# Refining a minibinder against a Treponema oxidase family protein

The target is a pyridoxamine 5'-phosphate oxidase family protein from Treponema, and the binder is a 65-residue miniprotein. All structures and binding outcomes here are computed, and none has been tested by experiment.

Target sequence: MAWTQEKALTYAEEAQSAILVTVTEGGLPEVRHVGGYGIVTSEKGAIFYLNTGKDSAKVAQIARNPSVSLIFQHGHQDGLKNVTLYGKARLAAEEERPEAEAAIHKRRPQAVFDDTKVIVKVQVEKIKVLDFSEEVKVQEIKL

Starting design: GTYKIEADPNFDKSELAEIILAFPFDNEDDEVTITVKPSGDDDTDDIIQRIASIYYEVLDRLRNR

Predicted complex (target, then binder):
Amino acid sequence: MAWTQEKALTYAEEAQSAILVTVTEGGLPEVRHVGGYGIVTSEKGAIFYLNTGKDSAKVAQIARNPSVSLIFQHGHQDGLKNVTLYGKARLAAEEERPEAEAAIHKRRPQAVFDDTKVIVKVQVEKIKVLDFSEEVKVQEIKL
Amino acid sequence: GTYKIEADPNFDKSELAEIILAFPFDNEDDEVTITVKPSGDDDTDDIIQRIASIYYEVLDRLRNR
Repeated sequence: MAWTQEKALTYAEEAQSAILVTVTEGGLPEVRHVGGYGIVTSEKGAIFYLNTGKDSAKVAQIARNPSVSLIFQHGHQDGLKNVTLYGKARLAAEEERPEAEAAIHKRRPQAVFDDTKVIVKVQVEKIKVLDFSEEVKVQEIKL
Repeated sequence: GTYKIEADPNFDKSELAEIILAFPFDNEDDEVTITVKPSGDDDTDDIIQRIASIYYEVLDRLRNR
């Protein structure tokens, strides 16, 4: 059975953590684990919000190059399947903070939004689903 | 804190897993950051997926300690 957009985004929201890929100043991919995120879905598409350190390398990299991807997997034992979101990142605007904080708190009620943090907003443009248990093992969904 | 490493297409999976496993994730913003150095005709997306798989394996081990 092919994955729907809704199934893929739910899979990502339910993952314990994500792998965020950014582009360095030198044009190389840089990869790290992140956990303080939330996902908002609507008729307009999907948004990934991340609460993260304002002085971190990832924030500086996003400011220079907004292209990012996010890999979600339900742990090691689910290694036959994962979901990758592709999109453009920027810092969330002040008017976007209530939505972002609600989405993040849904997954992490203990999240802290103090002045050492910023919220990164990713507008999702494409979803890639890998599911080696399906007949069609690779599926792409454009938003 | 942040610990930075570089990985090329021939990176040693056991060595990378050991580094991530040994890193003290004491704070929410602590991370091991891996810069991917492509080589020749290697598919960068494939390298990233292999790194992600190692990350999830190690995180499962840490959670189950």

The binder's second strand runs along a target strand, with binder I34 and V36 making backbone hydrogen bonds to target V31 and P29. Its second helix lays I48, I51, A52 and Y55 over a hydrophobic patch formed by target I19, V21, V31 and I71. Further along, binder Y56 hydrogen bonds to the target backbone and R63 to target Q16. The binder's acidic E28, D29 and E31 pair with target K117, R32 and K58.

## K37→H

K37→H improves predicted binding. The lysine, in the binder's second strand, only grazes target L28, whereas histidine packs against it. A flat ring probably covers the leucine better than a flexible, charged chain does. H37 is carried forward.

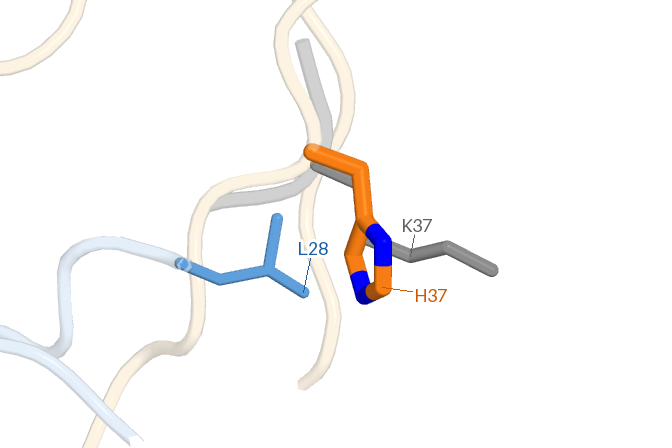
K37→H beside target L28, with the old side chain in gray, the new one in orange and target residues in blue. Dashes in these pictures mark polar contacts in a single prediction; the description keeps to bonds found in a majority of the models.

## T33→I, T44→V and V58→A

Together, T33→I, T44→V and V58→A improve predicted binding. Binder I33 packs against target E30 as threonine did, offering more nonpolar surface. In the helix, V44 still only brushes target P29, and position 58 has no lasting contact. Elsewhere, binder F25, T35 and Y56 gain packing against target H33, E30 and S17, while I48 loses target V31. No single substitution can be credited, and all three are kept.

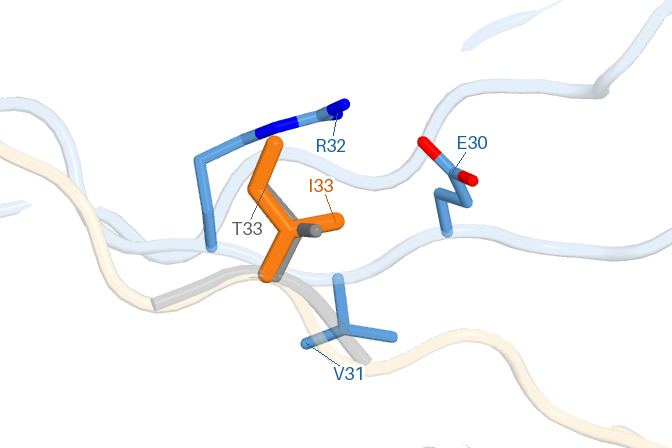
T33→I with target E30, V31 and R32.

## E31→N and E57→S

With E31→N and E57→S, predicted binding is reduced. Neutral N31 loses the strand's salt bridge to target K58, and the short S57 hardly reaches target H76. Binder D29 finds new contacts, but both it and E28 give up their salt bridges to target K117. Lost charge pairing is a plausible cause, and the variant is dropped.

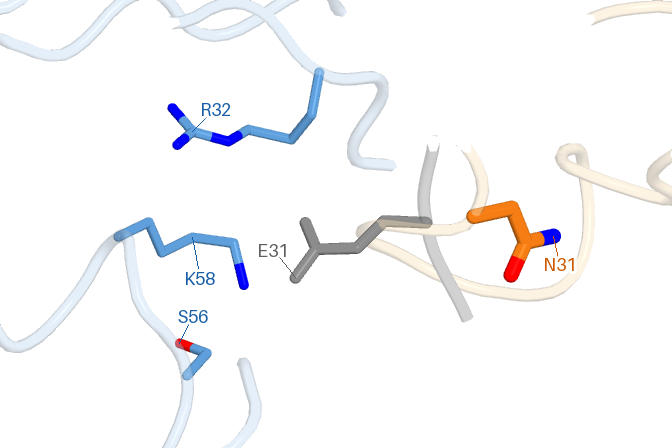
E31→N with target R32, S56 and K58.

## I33→N, V36→A and D60→H

Combining I33→N, V36→A and D60→H reduces predicted binding. Binder N33 adds a hydrogen bond to target R32, A36 keeps its backbone bond to target P29, and H60 still bonds to target H76 while no longer packing on G75. Binder T35 and Y56 lose their recently gained packing. The extra hydrogen bond apparently cannot offset a less hydrophobic strand or the change at 60.

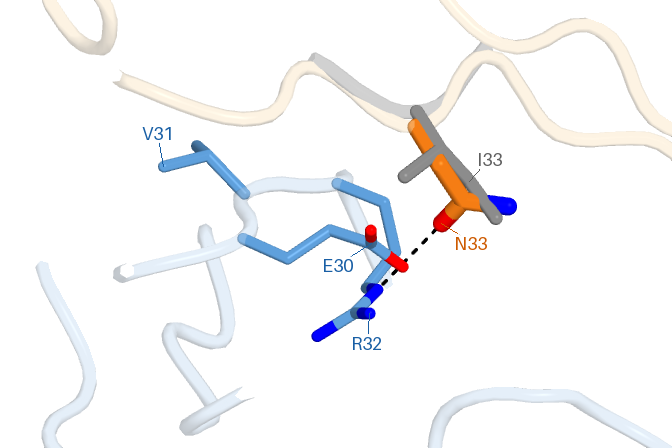
I33→N with target E30, V31 and R32.

## V36→F, Y55→M and R63→Y

Predicted binding falls sharply with V36→F, Y55→M and R63→Y. Binder F36 keeps its backbone bond to target P29 but stops packing there, and Y63 loses arginine's hydrogen bond to target Q16. M55 reaches the same target residues as tyrosine, yet its helix neighbors I51 and A52 lose target V31 and I19. This suggests a helix that sits less snugly, though any of the three could be responsible.

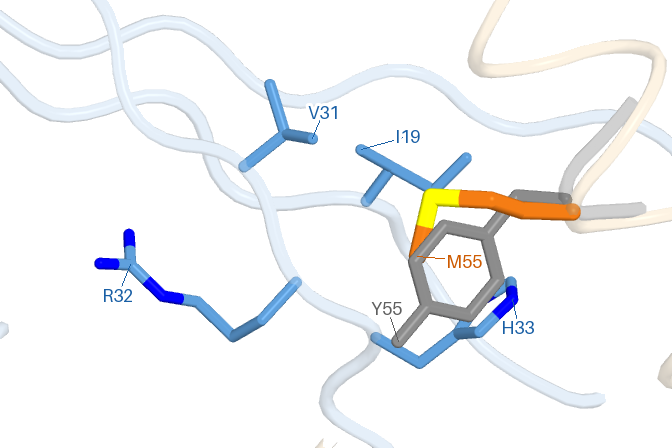
Y55→M with target I19, V31, R32 and H33.

## D29→I, I33→F and Y56→F

The variant carrying D29→I, I33→F and Y56→F shows greatly reduced predicted binding. Isoleucine cannot form the loop's salt bridge to target K117, and binder E28 loses its bridge too. F33 still packs against target E30. F56 stays well packed but lacks the hydroxyl that bonded to the target backbone. With two sets of polar contacts removed together, the loss cannot be assigned to either.

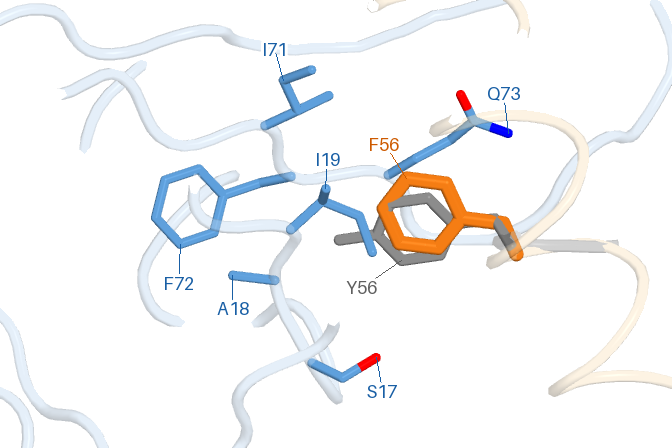
Y56→F with target S17, I19, I71, F72 and Q73.

## E31→Q, I51→F and A52→V

E31→Q, I51→F and A52→V lower predicted binding substantially. Binder Q31 loses the salt bridge to target K58, and both loop bridges to target K117 vanish, as in the variant with N31. In the helix, F51 loses isoleucine's contact with target V31, while V52 retains target I19 and I71. Lost charge and added bulk may both contribute.

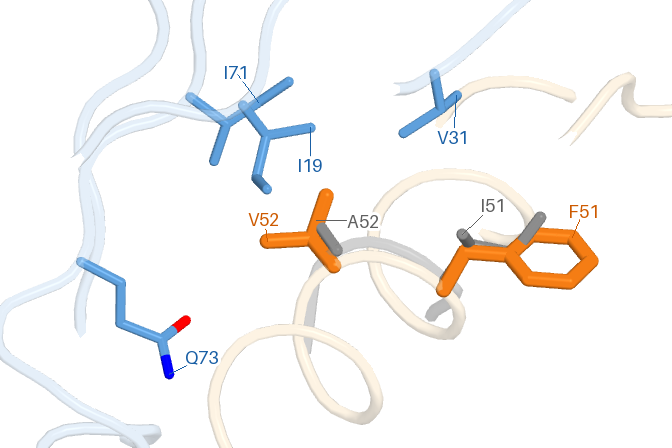
A52→V and I51→F with target I19, V31, I71 and Q73.

## V44→I and Y55→L

V44→I with Y55→L brings a large reduction in predicted binding. Binder position 44 remains at the fringe of target P29. L55 keeps target I19 and H33 but no longer packs against R32, and binder F25, E28 and T35 each lose a contact. Both variants replacing Y55 fare poorly, suggesting that its broad ring suits this surface, although neither isolates it.

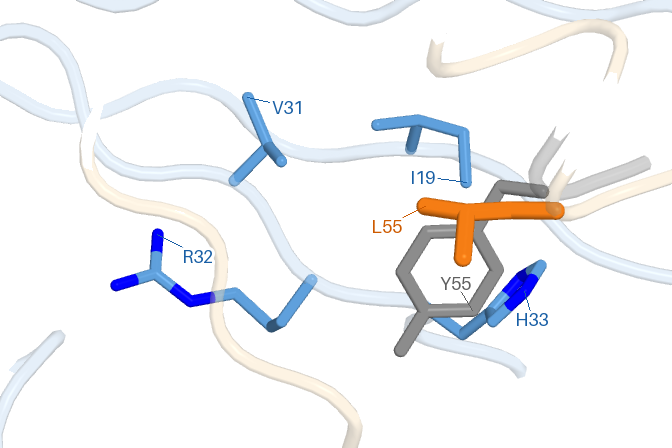
Y55→L with target I19, V31, R32 and H33.

## I48→V

I48→V leaves predicted binding essentially unchanged. Valine packs against target V21 and P29 just as isoleucine does, so the extra carbon seems dispensable at this helix position. The best design so far retains I48.

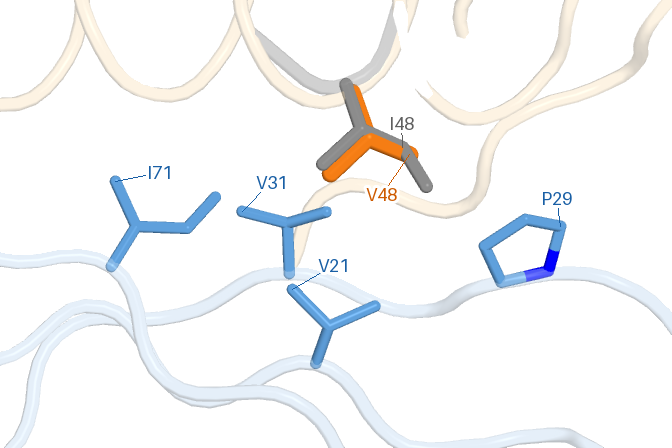
I48→V with target V21, P29, V31 and I71.

## Y3→Q and K4→R

Predicted binding is improved by Y3→Q and K4→R, both in the binder's first strand. Position 3 makes no persistent target contact either way. K4 only skims target E30, but arginine forms a salt bridge with it. Its longer reach and broad charged group are the likely source of the gain, though the substitutions are not tested separately. Both join the best design so far.

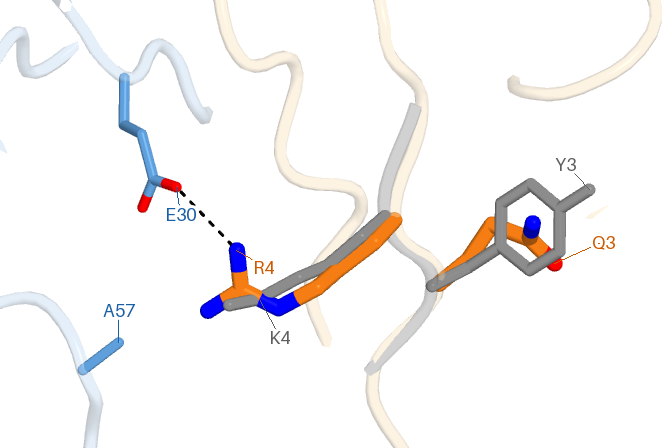
K4→R and Y3→Q with target E30 and A57.

## I34→V and Y56→V

After I34→V and Y56→V, predicted binding is about the same. Binder V34 preserves the backbone bond to target V31, which needs no particular side chain. V56 gives up tyrosine's hydrogen bonds and much of its packing, keeping only target I19 and Q73. The contacts do not explain this tolerance, but it cautions against blaming the missing hydroxyl for the earlier F56 result. Neither substitution is kept.

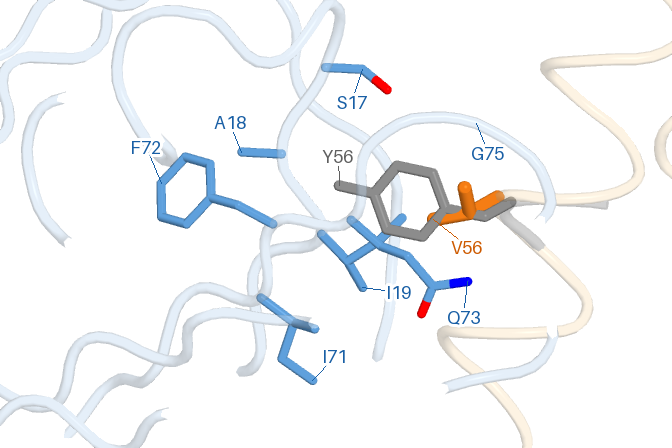
Y56→V with target S17, I19, I71, F72 and Q73.

## I48→W

I48→W strongly reduces predicted binding. Tryptophan touches target V31 as well as V21 and P29, but binder V36 loses its packing on target P29 and binder E31 its salt bridge to target R32. Since valine is tolerated here, the large ring probably crowds the site and disturbs the neighboring binder strand.

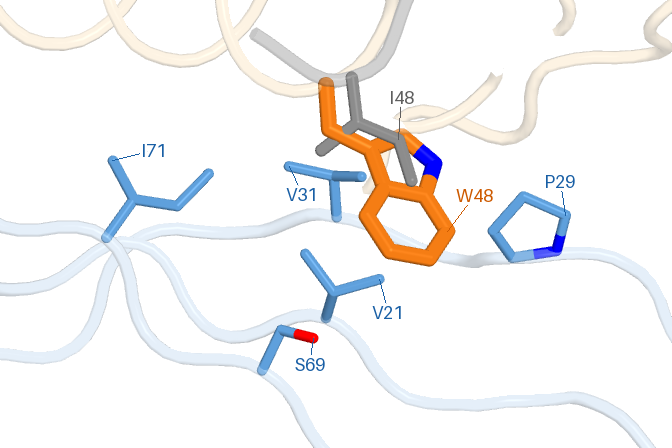
I48→W with target V21, P29, V31 and I71.

## A52→W

Predicted binding drops steeply with A52→W. Alanine's methyl group sits directly against target I19 and I71, and with tryptophan the complex cannot be modelled reliably. The likeliest explanation is a lack of room between helix and target.

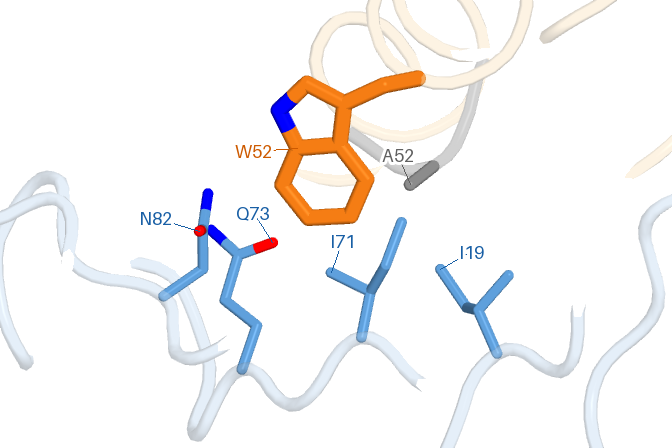
A52→W with target I19, I71, Q73 and N82.

## P24→M and D45→E

Substituting P24→M and D45→E reduces predicted binding. Both binder positions gain contacts where they had none: M24 packs against target H33, and E45 hydrogen bonds to target Y86. However, binder F25 loses H33, and binder D29 loses its bridge to target K117. Removing the proline may rearrange the loop, so that methionine merely takes over its neighbor's contact.

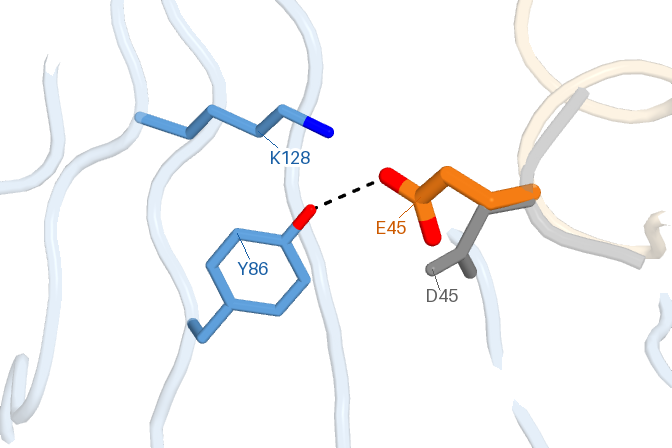
D45→E with target Y86 and K128.

## E6→N, F25→I and I34→V

With E6→N, F25→I and I34→V, predicted binding is much reduced. Binder position 6 stays off the interface, and V34, already tolerated in another variant, keeps its backbone bond. I25 trades the ring's packing against target H33 for a backbone hydrogen bond, while binder D29 and E31 lose bridges to target K117 and R32. The loop substitution is the leading suspect.

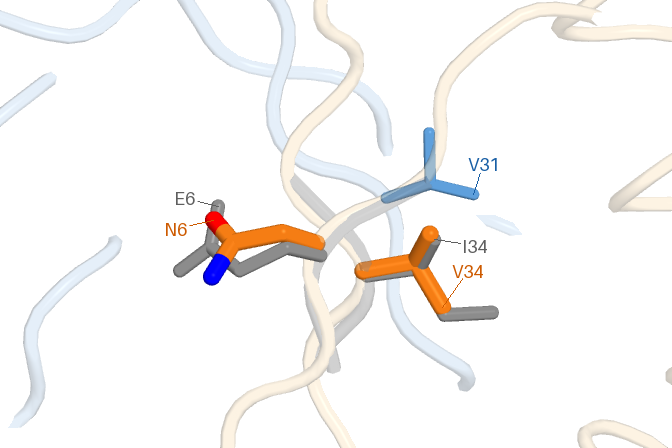
I34→V and E6→N with target V31.

## T35→V and A52→Y

T35→V and A52→Y cause a severe drop in predicted binding. No dependable binding arrangement emerges, so new contacts cannot be read. Valine lacks the hydroxyl that binder T35 uses to bond with target E30, and tyrosine brings a large ring to the spot against target I19 and I71. Given the tryptophan result, crowding at 52 could be explanation enough.

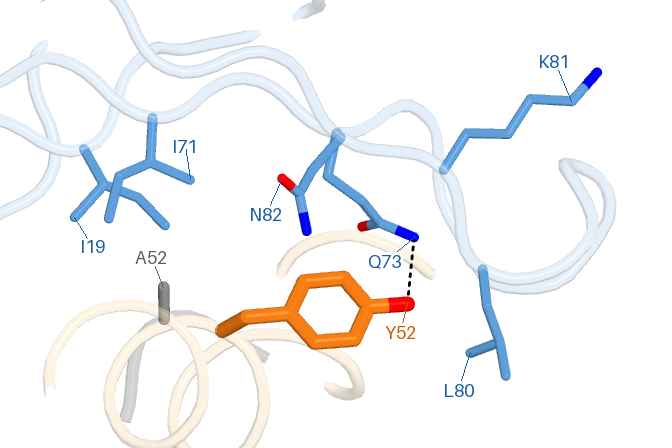
A52→Y with target I19, I71, Q73 and N82.

## V32→A, E57→F and R63→L

V32→A, E57→F and R63→L reduce predicted binding markedly. Binder position 32 stays marginal, F57 still packs against target H76, and L63 touches target Q16 but cannot hydrogen bond to it. Salt bridges to target K117 and R32 also disappear, as does binder L59's packing on target H33. Both variants replacing R63 lose the Q16 bond, but accompanying substitutions leave its importance uncertain.

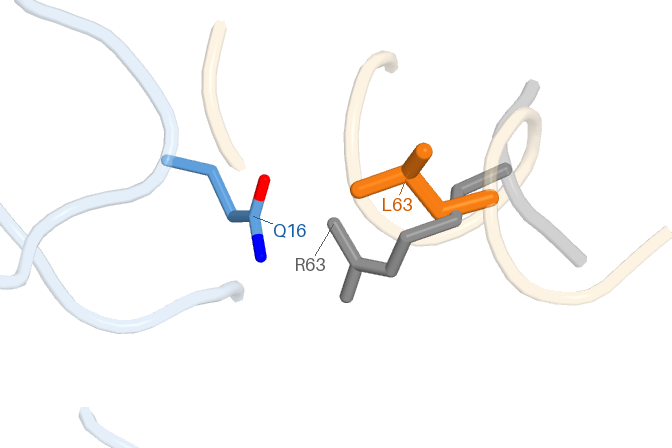
R63→L beside target Q16.

## E57→Q

E57→Q makes no appreciable difference to predicted binding. Glutamine is about as long as glutamate and packs against target H76 likewise, so this helix position appears not to need a charge. The substitution is not adopted.

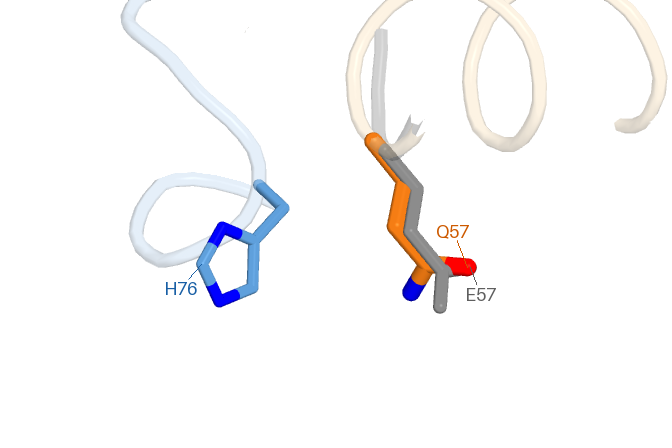
E57→Q beside target H76.

## What the predictions favor

The best design overall carries Y3→Q, K4→R, T33→I, K37→H, T44→V and V58→A. Its predicted binding is greatly improved over the start, and its interface is modelled with confidence.

Final design: GTQRIEADPNFDKSELAEIILAFPFDNEDDEVIITVHPSGDDDVDDIIQRIASIYYEALDRLRNR

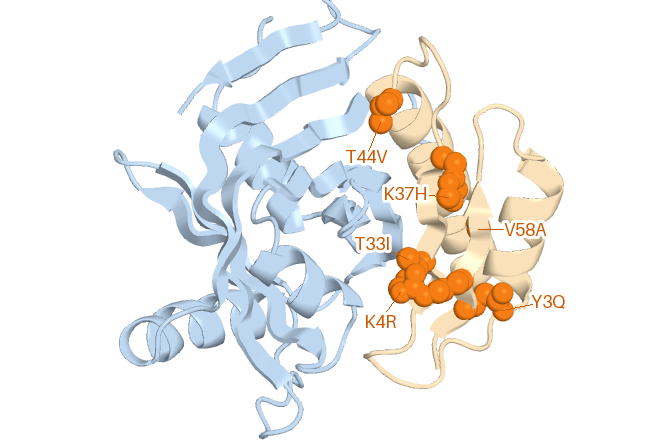
The final complex, with the target in pale blue, the binder in pale orange and side chains that differ from the start as orange spheres.

The predictions favor a binder strand paired with target P29 and V31 through positions 36 and 34, beside a helix fitted closely over the hydrophobic patch. That helix does best with alanine at 52 and isoleucine or valine at 48. Tryptophan at either position is strongly disfavored.

The gains appear to come from the edges: histidine at binder 37 against target L28 and, less certainly, arginine at 4 and isoleucine at 33 against target E30. Evidence from combined substitutions also supports keeping aromatic rings at binder 25 and 55 beside target H33, acidic residues at 28, 29 and 31 facing target K117, R32 and K58, and arginine at 63 for target Q16. Binder 34 and 56 accept valine together, and 57 accepts glutamine. Above all, the predictions favor avoiding added bulk under the helix and new contacts that cost existing packing or salt bridges.